Designing an antibody Fv against a YcgL domain-containing protein

The target is a YcgL domain-containing protein from Actinomycetes: MSADYEVEYPASLDGYELETEAKGYLVDLVVRSGPRRWNLTVYDPTRLSQEVADELRISGYFALPNLLVVPEVTRDAIATALNALAATDFADLD

The starting design, with VH and VL each numbered sequentially: VH: QVQLVQSGAEVKKPGASVKVSCKAFGYTLTDSSIHWVRQAPGQGLEWVGWIRINTGRTNYAQKFQGRVTMTRDTSISTAYMELSRLRSDDTAVYYCARDRVRDDALIIWGQGTMVTVSS VL: DIQMTQSPSSVSASVGDRVTIACRASESVDSYLNWYQQRPGKAPQLLIYAASTLQSGVPSRFSGSGSGTDFTLTINSLQPEDFATYYCQQSGRVPFTFGGGTKLEIK

Predicted complex (target, then binder):
């Protein structure tokens, strides 16, 4: 039922988990399930709001593959979200 | 038009405090982080700290820990930096700057506030 | 703290020259490396973020490269408006330290 997967956290996260939570985003989160591989960009809601507003003002659009929104950018919140995605075999990722 | 406008120049004596304001125009302050960067005359840039506006969380460079306080008043779209126990080597232009997400690069800068500390 | 070392501290060059400025971090910052230009009497302006991505409106004669600890800003075919001071800054870990700057002067 639930797909097996592995997560590669960016090396910059090791030892800086509280700083990452404070920053409210994490780029280059890699998820692998068998031969499939996804690069995710993770946000908390407020930092996503900033990015959307800025990109719309600057470029007129915001488009990002494999967006993940979590309540707080922590290992635990990310793991919880990835487990939920695995339950549907990562159907929401491309 | 997105901009940051800072309070005017200050002249202070050693031991005093200074509070510099940074007012945001053209965007929603609560969705951003504000960084403070200083530059002593003829010198390079020095990162002082930052504040995540929506939560009030701060990080300060160790050199300033215990002497700097960064705050905000979202009702008037304004961030503040207060530096206490001033000494002559705190003489500098103090900039506020707004970051962009995913790299924290400083995309929008205030005009700078000269703070002169002299006896 | 991550120390950022820029070299050279100053360079003299002529309009049309190619200039390369180096920035080294004391530990890896991945691609969290930004470049700024500061003209005399003005606030700094962002040129490059994420090591190699040009900020909107920055001329294509500017380019950035590198990752980890070693980074380079290159200016091809210098123009009169490029004579300024350039700073690198890492944004991977607090405090977000700057390099010492490189002053680019007209020869």
């Amino acid at each position: 039922m639930s797909a097996d997967y592995e997560v590669e956290y960016p090396a910059s996260l090791d030892g800086y988990e509280l700083e990452t939570e404070a920053k409210g985003y994490l780029v280059d989160l890699v998820v692998r399930s068998g031969p499939r591989r996804w690069n995710l960009t993770v946000y908390d809601p407020t930092r996503l709001s900033q990015e959307v507003a800025d990109e719309l003002r600057i470029s007129g659009y915001f488009a990002l593959p494999n967006l993940l929104v979590v309540p707080e950018v922590t290992r635990d919140a990310i793991a919880t979200a990835l487990n939920a995605l695995a339950a549907t075999d990562f159907a929401d990722l491309d | 038009q997105v901009q940051l406008v800072q309070s005017g120049a200050e002249v202070k004596k050693p031991g005093a405090s200074v509070k510099v304001s940074c007012k945001a125009f053209g965007y929603t302050l609560t969705d951003s982080s504000i960084h403070w960067v200083r530059q002593a005359p003829g010198q390079g840039l020095e990162w002082v700290g930052w504040i995540r506006i929506n939560t009030g969380r701060t990080n300060y460079a160790q050199k300033f820990q215990g002497r700097v306080t960064m705050t905000r008043d979202t009702s008037i779209s304004t961030a503040y930096m207060e530096l206490s126990r001033l000494r002559s080597d705190d003489t500098a232009v103090y900039y506020c700057a707004r970051d962009r997400v995913r790299d924290d690069a400083l995309i929008i800068w205030g005009q700078g506030t000269m703070v002169t500390v002299s006896s | 703290d991550i120390q950022m070392t820029q070299s050279p501290s100053s360079v003299s060059a002529s309009v049309g020259d190619r200039v390369t400025i180096a920035c080294r971090a004391s530990e890896s910052v991945d691609s969290y490396l930004n470049w700024y230009q500061q003209r005399p009497g003005k606030a700094p302006q962002l040129l490059i973020y994420a090591a190699s991505t040009l900020q909107s409106g920055v001329p294509s004669r500017f380019s950035g490269s590198g990752s980890g600890t070693d980074f380079t800003l290159t200016i091809n075919s210098l123009q009169p408006e490029d004579f300024a001071t350039y700073y690198c800054q890492q944004s991977g870990r607090v405090p977000f330290t700057f390099g010492g700057g490189t002053k680019l002067e007209i020869k």

All structures and outcomes here are predictions from a model, and none has been checked by experiment.

1. What happens on changing VL Tyr32 to Glu, at a CDR-L1 position that grazes target Tyr25 and Val27? Computed binding goes down, so the starting design remains the working design. The variant has no reliable pose, but a charged group may be a poor match for these largely nonpolar neighbours.

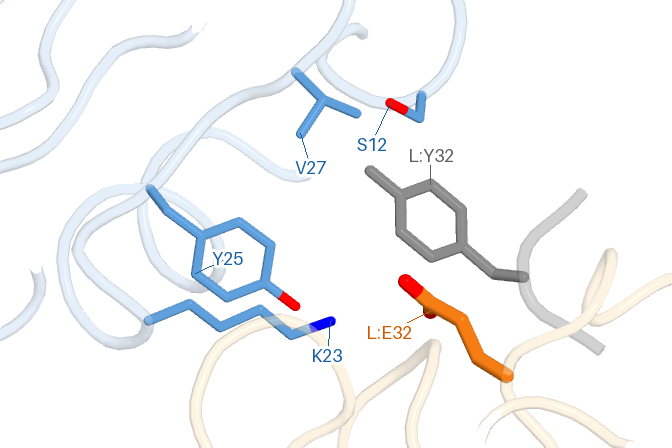
VL Tyr32 (gray) to Glu (orange), with target Lys23, Tyr25 and Val27 in blue. Dashes in these pictures mark polar contacts in a single prediction; the description keeps to bonds found in a majority of the models.

2. How does VH Asp31 to Thr fare in CDR-H1, where the aspartate hydrogen-bonds to target Ser49 and rests against Gln50? It scores below the working design. Its contacts are uncertain, though threonine may not reproduce a polar contact that helps seat this version of the loop.

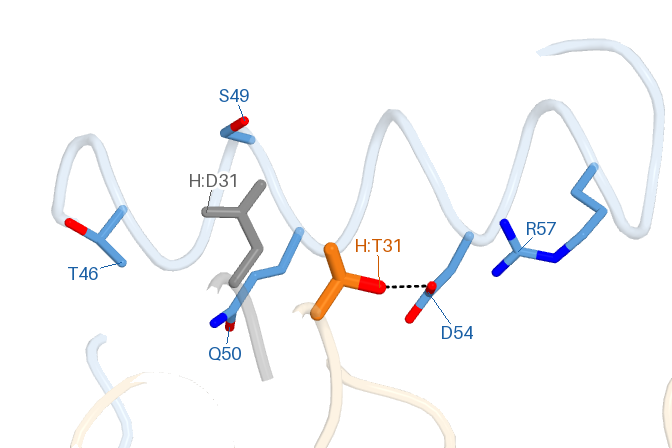
VH Asp31 to Thr, beside target Thr46, Ser49 and Gln50.

3. What if VH Asp31 to Thr is paired with VH Arg102 to Phe? Asp31 meets target Ser49 and Gln50, while Arg102, in CDR-H3, lies against target Tyr25, Val27 and Thr41, hydrogen-bonds to Tyr43 and forms a salt bridge with Glu51. The pair gives a predicted loss. No dependable pose emerges; phenylalanine cannot make arginine's polar bonds, but the threonine alone was already unfavorable.

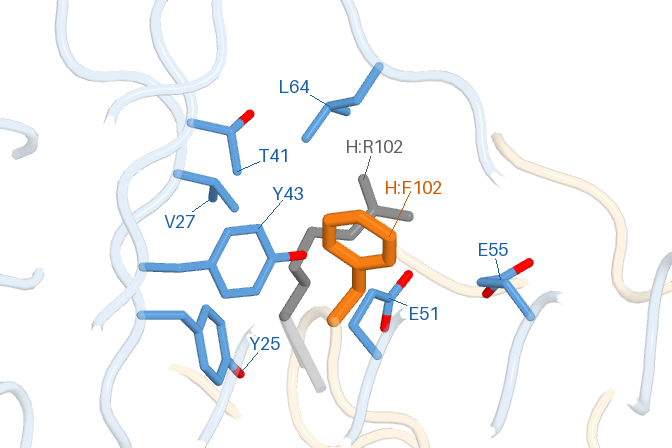
VH Arg102 to Phe, among target Tyr25, Val27, Tyr43 and Glu51.

4. What follows from VH Trp50 to Ala with VH Asp104 to Asn? Trp50, in CDR-H2, covers target Ala22 and Lys23, and Asp104, in CDR-H3, forms salt bridges with target Lys23 and Arg47 and hydrogen-bonds to Tyr25. Predicted binding is weaker. The new contacts are unresolved, and lost packing, lost charge or both could be responsible.

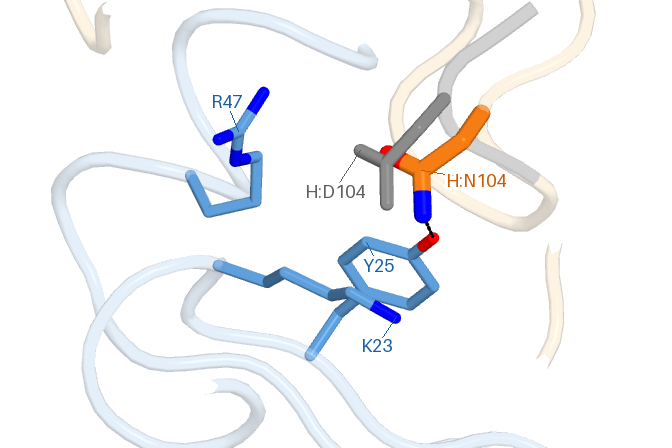
VH Asp104 to Asn, with target Lys23, Tyr25 and Arg47.

5. What does VH Asp31 to Ser do at the contact with target Ser49 and Gln50? The variant comes out behind in the prediction. It cannot be placed with confidence, but the result suggests that a hydroxyl does not stand in for the carboxylate in this working design.

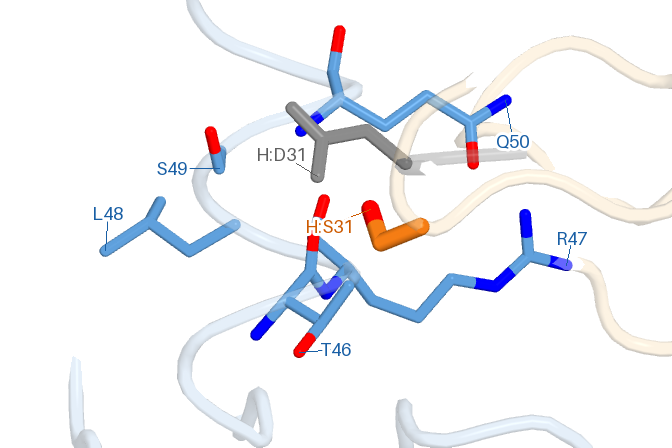
VH Asp31 to Ser, laid onto the earlier design's pose, near target Ser49 and Gln50.

6. How do VH Asp31 to Pro and VL Arg93 to Lys fare together? Asp31 touches target Ser49 and Gln50, and Arg93, in CDR-L3, leans on target Tyr16 and hydrogen-bonds to it. Computed binding goes down. Proline may constrain its loop, or the shorter lysine may miss the tyrosine, but there is no trustworthy pose to judge from.

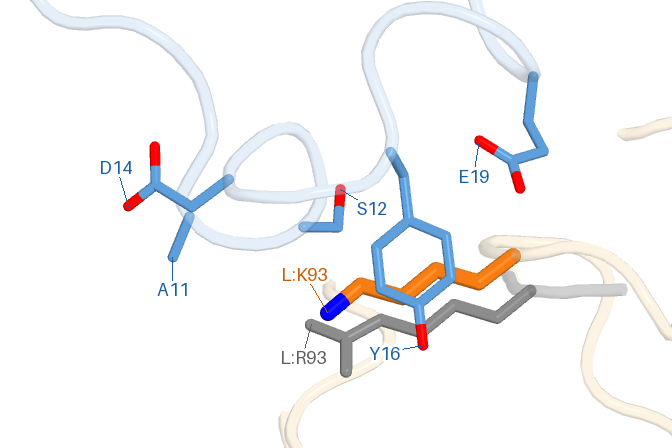
VL Arg93 to Lys, near target Ser12, Asp14 and Tyr16.

7. What comes of VH Ser33 to Ile, where the CDR-H1 serine only brushes target Arg47 and Gln50? The predicted gain is large, and this becomes the working design. Isoleucine packs against target Lys23 and Arg47, although VL Gly92 and Phe96 lose their contacts with that lysine. Both target side chains have long hydrocarbon stems, and the branched nonpolar residue probably fills space beside them that serine left open.

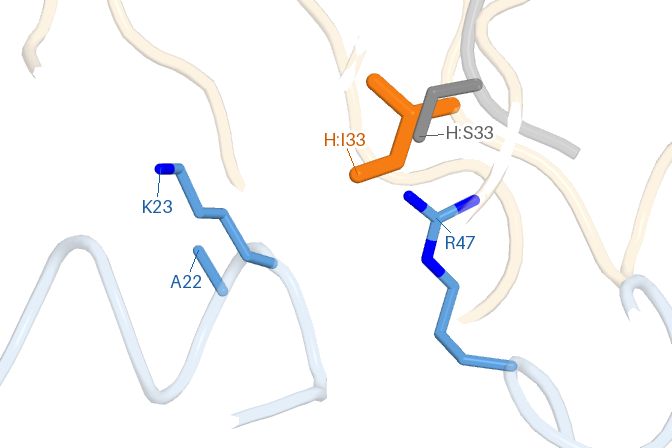
VH Ser33 to Ile, with target Ala22, Lys23 and Arg47.

8. What is the effect of VH Arg102 to Asn, given that the arginine touches target Tyr25 and Val27, bonds to Tyr43 and pairs with Glu51? Predicted binding is much weaker. Asparagine still meets target Tyr25 and hydrogen-bonds to Tyr43 and Glu51, but the salt bridge and Val27 contact disappear, as do contacts elsewhere with target Glu19 and Glu21. Hydrogen bonding alone seems unable to replace arginine's charge and reach.

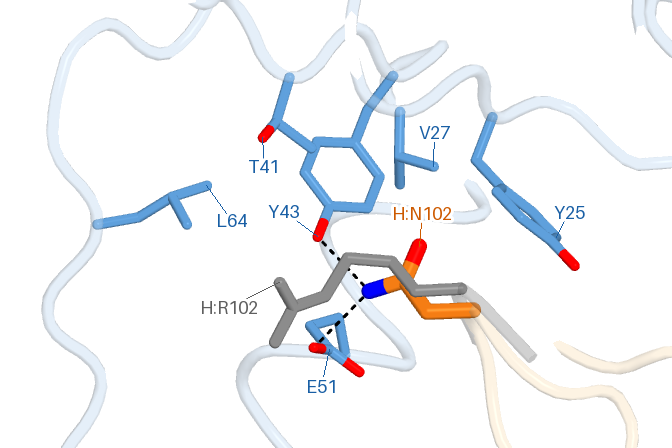
VH Arg102 to Asn, among target Tyr25, Val27, Tyr43 and Glu51.

9. What about VH Asp31 to Ser combined with VH Asp104 to Glu? The first aspartate contacts target Ser49 and Gln50, and the second target Lys23, Tyr25 and Arg47. Computed binding is about unchanged, and neither substitution is kept. Serine retains only the Gln50 contact, while glutamate packs against target Lys23 and Tyr25 and bonds to the tyrosine, without either salt bridge. Those bridges may therefore be dispensable here.

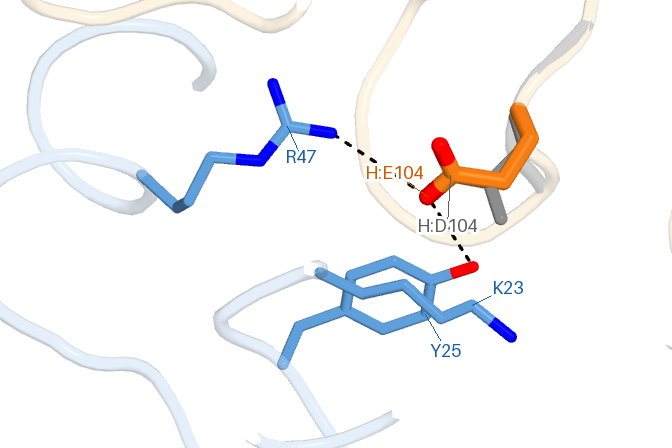
VH Asp104 to Glu, with target Lys23, Tyr25 and Arg47.

10. How does the design respond to VH Ile33 to Tyr plus VH Trp50 to Tyr? Ile33 sits against target Lys23 and Arg47, and Trp50 against target Ala22 and Lys23. The variant scores far below the working design. Its pose is uncertain; a ring at VH 33 may crowd the site, and a smaller ring at VH 50 may cover less of it.

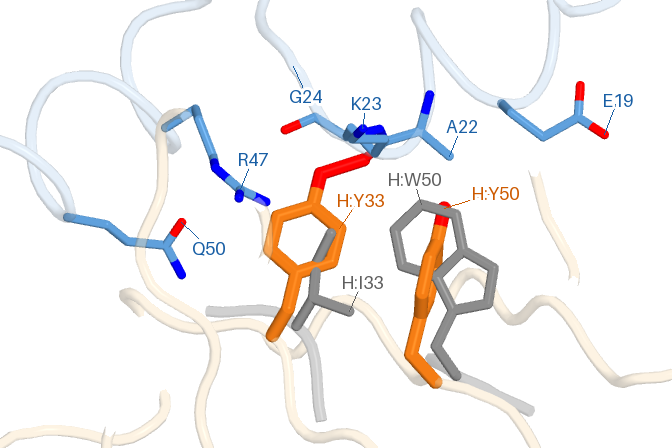
VH Ile33 to Tyr and VH Trp50 to Tyr, around target Ala22, Lys23 and Arg47.

11. What does VH Arg52 to Phe do in CDR-H2? The arginine forms a salt bridge with target Asp44, hydrogen-bonds to Thr46 and the Ala22 backbone, and lies against the like-charged Arg47. Computed binding goes down sharply. No reliable structure results, but the polar bonds that phenylalanine cannot make likely outweigh any relief from charge repulsion.

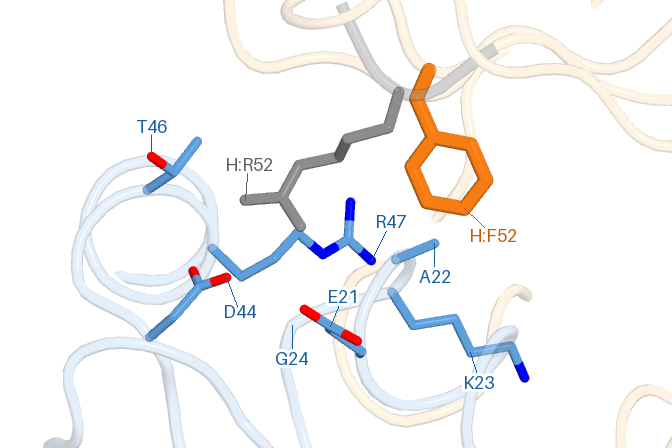
VH Arg52 to Phe, near target Ala22, Asp44, Thr46 and Arg47.

12. With VH Ile33 in place, how does VH Asp31 to Ser fare alone, again replacing contacts with target Ser49 and Gln50? It comes out about level in the prediction and is not kept. Serine touches target Gln50 and makes a backbone hydrogen bond to Arg47, while VH Arg57 and Asp104 give up some contacts. The contrast with step 5 suggests that the isoleucine makes the interface less dependent on VH Asp31.

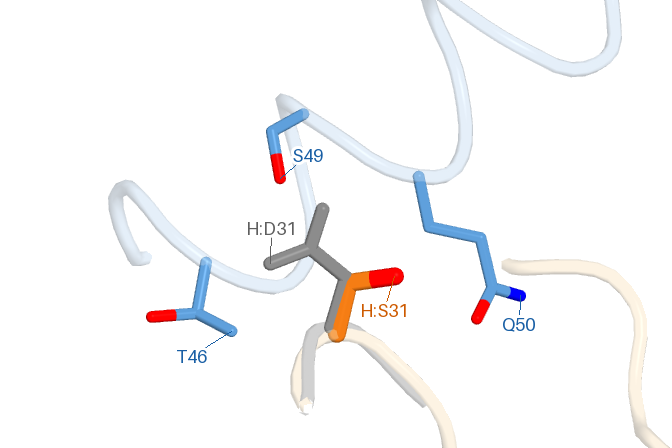
VH Asp31 to Ser, beside target Thr46, Ser49 and Gln50.

13. What happens with VH Ser32 to Ala, at a CDR-H1 position that scarcely reaches target Arg47 and Gln50? Predicted binding is stronger, and the substitution joins the working design. Alanine makes just as little contact, so its own interactions do not explain the gain. The loop may settle differently, since VH Thr30 now meets target Ser49, and VH Asp31 leaves target Ser49 and Gln50 to bond with Thr46, close to the like-charged Asp44.

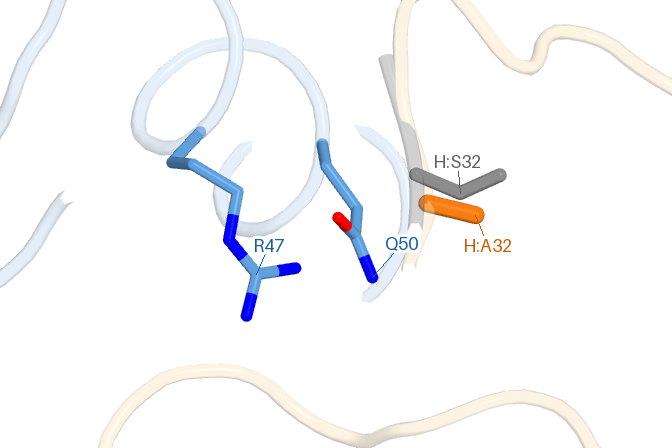
VH Ser32 to Ala, with target Arg47 and Gln50.

14. What results from VH Arg52 to Met, replacing the residue that bonds to target Ala22, Asp44 and Thr46? There is a large predicted loss. The contacts cannot be assigned, but methionine is long and flexible, so arginine's charged, hydrogen-bonding tip is probably what is missing, as in step 11.

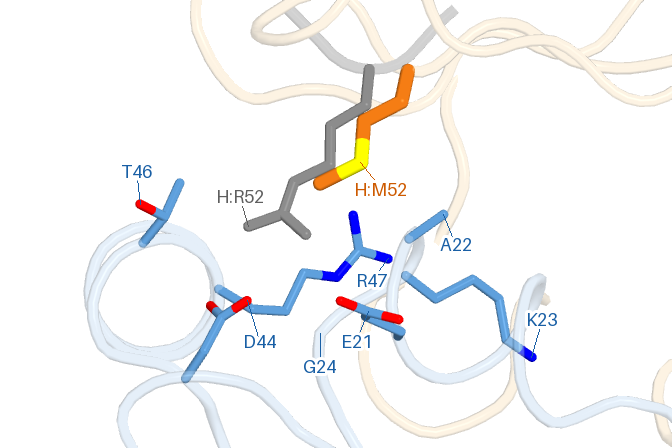
VH Arg52 to Met, near target Ala22, Asp44, Thr46 and Arg47.

15. How does VL Val94 to Ile fare in CDR-L3, where valine rests on target Glu19 and makes a backbone hydrogen bond to it? It scores below the working design. Isoleucine keeps the packing but loses the bond, and VL Arg93 loses its bond to target Tyr16, although VH Trp50 gains contact with target Lys23. The extra bulk may nudge CDR-L3 away from its polar partners.

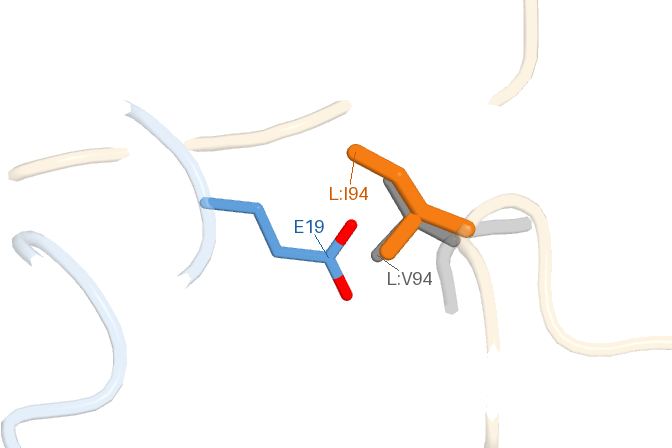
VL Val94 to Ile, beside target Glu19.

16. What if VH Arg52 to Trp accompanies VH Arg102 to Phe? Arg52 bonds to target Ala22, Asp44 and Thr46, and Arg102 to target Tyr43 and Glu51. The pair comes out far behind in the prediction. There is no dependable pose, but neither ring can form a salt bridge, a likely cost given the earlier results at both positions.

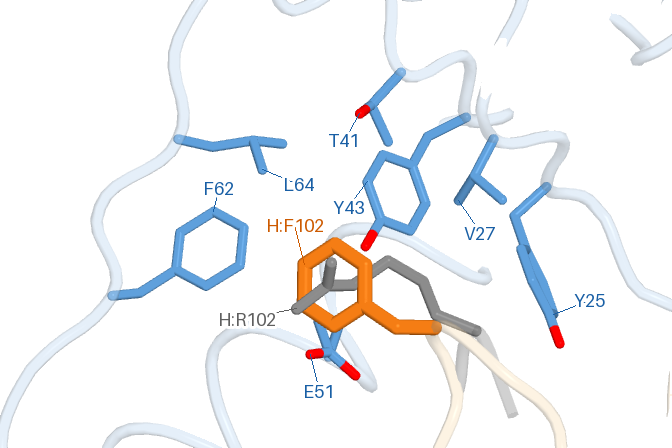
VH Arg102 to Phe, among target Tyr25, Val27, Tyr43 and Glu51.

17. What comes of VH Asp103 to Tyr with VL Tyr32 to Phe? Asp103, in CDR-H3, only grazes target Tyr25, and Tyr32 only grazes target Val27. Computed binding goes up, and both substitutions are kept. Both new rings pack against target Val27, and VH Tyr103 makes a backbone hydrogen bond to target Tyr25. Among other shifts, VH Arg100 gains a salt bridge with target Glu51, while VH Asp104 loses one with target Arg47. Better nonpolar cover of the valine is a plausible cause, though neither substitution can be credited alone.

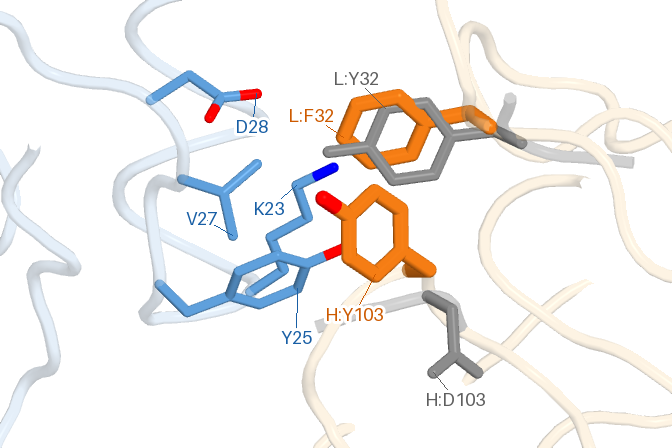
VH Asp103 to Tyr and VL Tyr32 to Phe, near target Tyr25, Val27 and Asp28.

The best design overall carries VH Ser32 to Ala, VH Ser33 to Ile, VH Asp103 to Tyr and VL Tyr32 to Phe, and its predicted binding is much stronger than that of the starting design.

Its sequence is: VH: QVQLVQSGAEVKKPGASVKVSCKAFGYTLTDAIIHWVRQAPGQGLEWVGWIRINTGRTNYAQKFQGRVTMTRDTSISTAYMELSRLRSDDTAVYYCARDRVRYDALIIWGQGTMVTVSS VL: DIQMTQSPSSVSASVGDRVTIACRASESVDSFLNWYQQRPGKAPQLLIYAASTLQSGVPSRFSGSGSGTDFTLTINSLQPEDFATYYCQQSGRVPFTFGGGTKLEIK

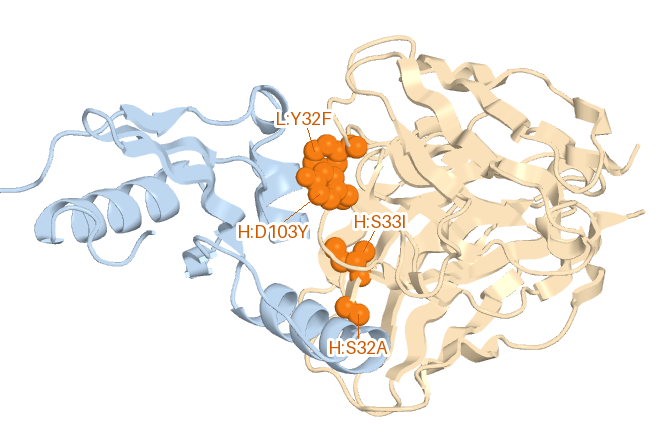
The whole final complex, with the target pale blue, the binder pale orange and the side chains that differ from the start as orange spheres.

For this target, the predictions favor an interface carried mainly by VH, with long, positive side chains facing the target's acids. VH Arg52 pairs with target Asp44, and VH Arg102 with target Glu51, each adding hydrogen bonds and packing. In the confidently modelled final complex, VH Arg98, Asp99 and Arg100 supply further salt bridges, and VH Val101 nestles among target Tyr25, Tyr43 and Arg47, though no step varies these positions.

Around these anchors, the predictions favor nonpolar side chains of fitting size. The clearest case is isoleucine at VH 33, against target Lys23 and Arg47. Alanine is preferred to serine at VH 32, and VH Tyr103 and VL Phe32 are favored as a pair over target Val27. With VH Ile33 present, there appears to be room for serine at VH 31 and glutamate at VH 104, although neither is tried in the final design.

The predictions argue against uncharged replacements for VH Arg52 or Arg102, glutamate at VL 32 and the larger isoleucine at VL 94. Keeping VH Trp50 and VL Arg93 also looks prudent, but that evidence comes only from paired substitutions.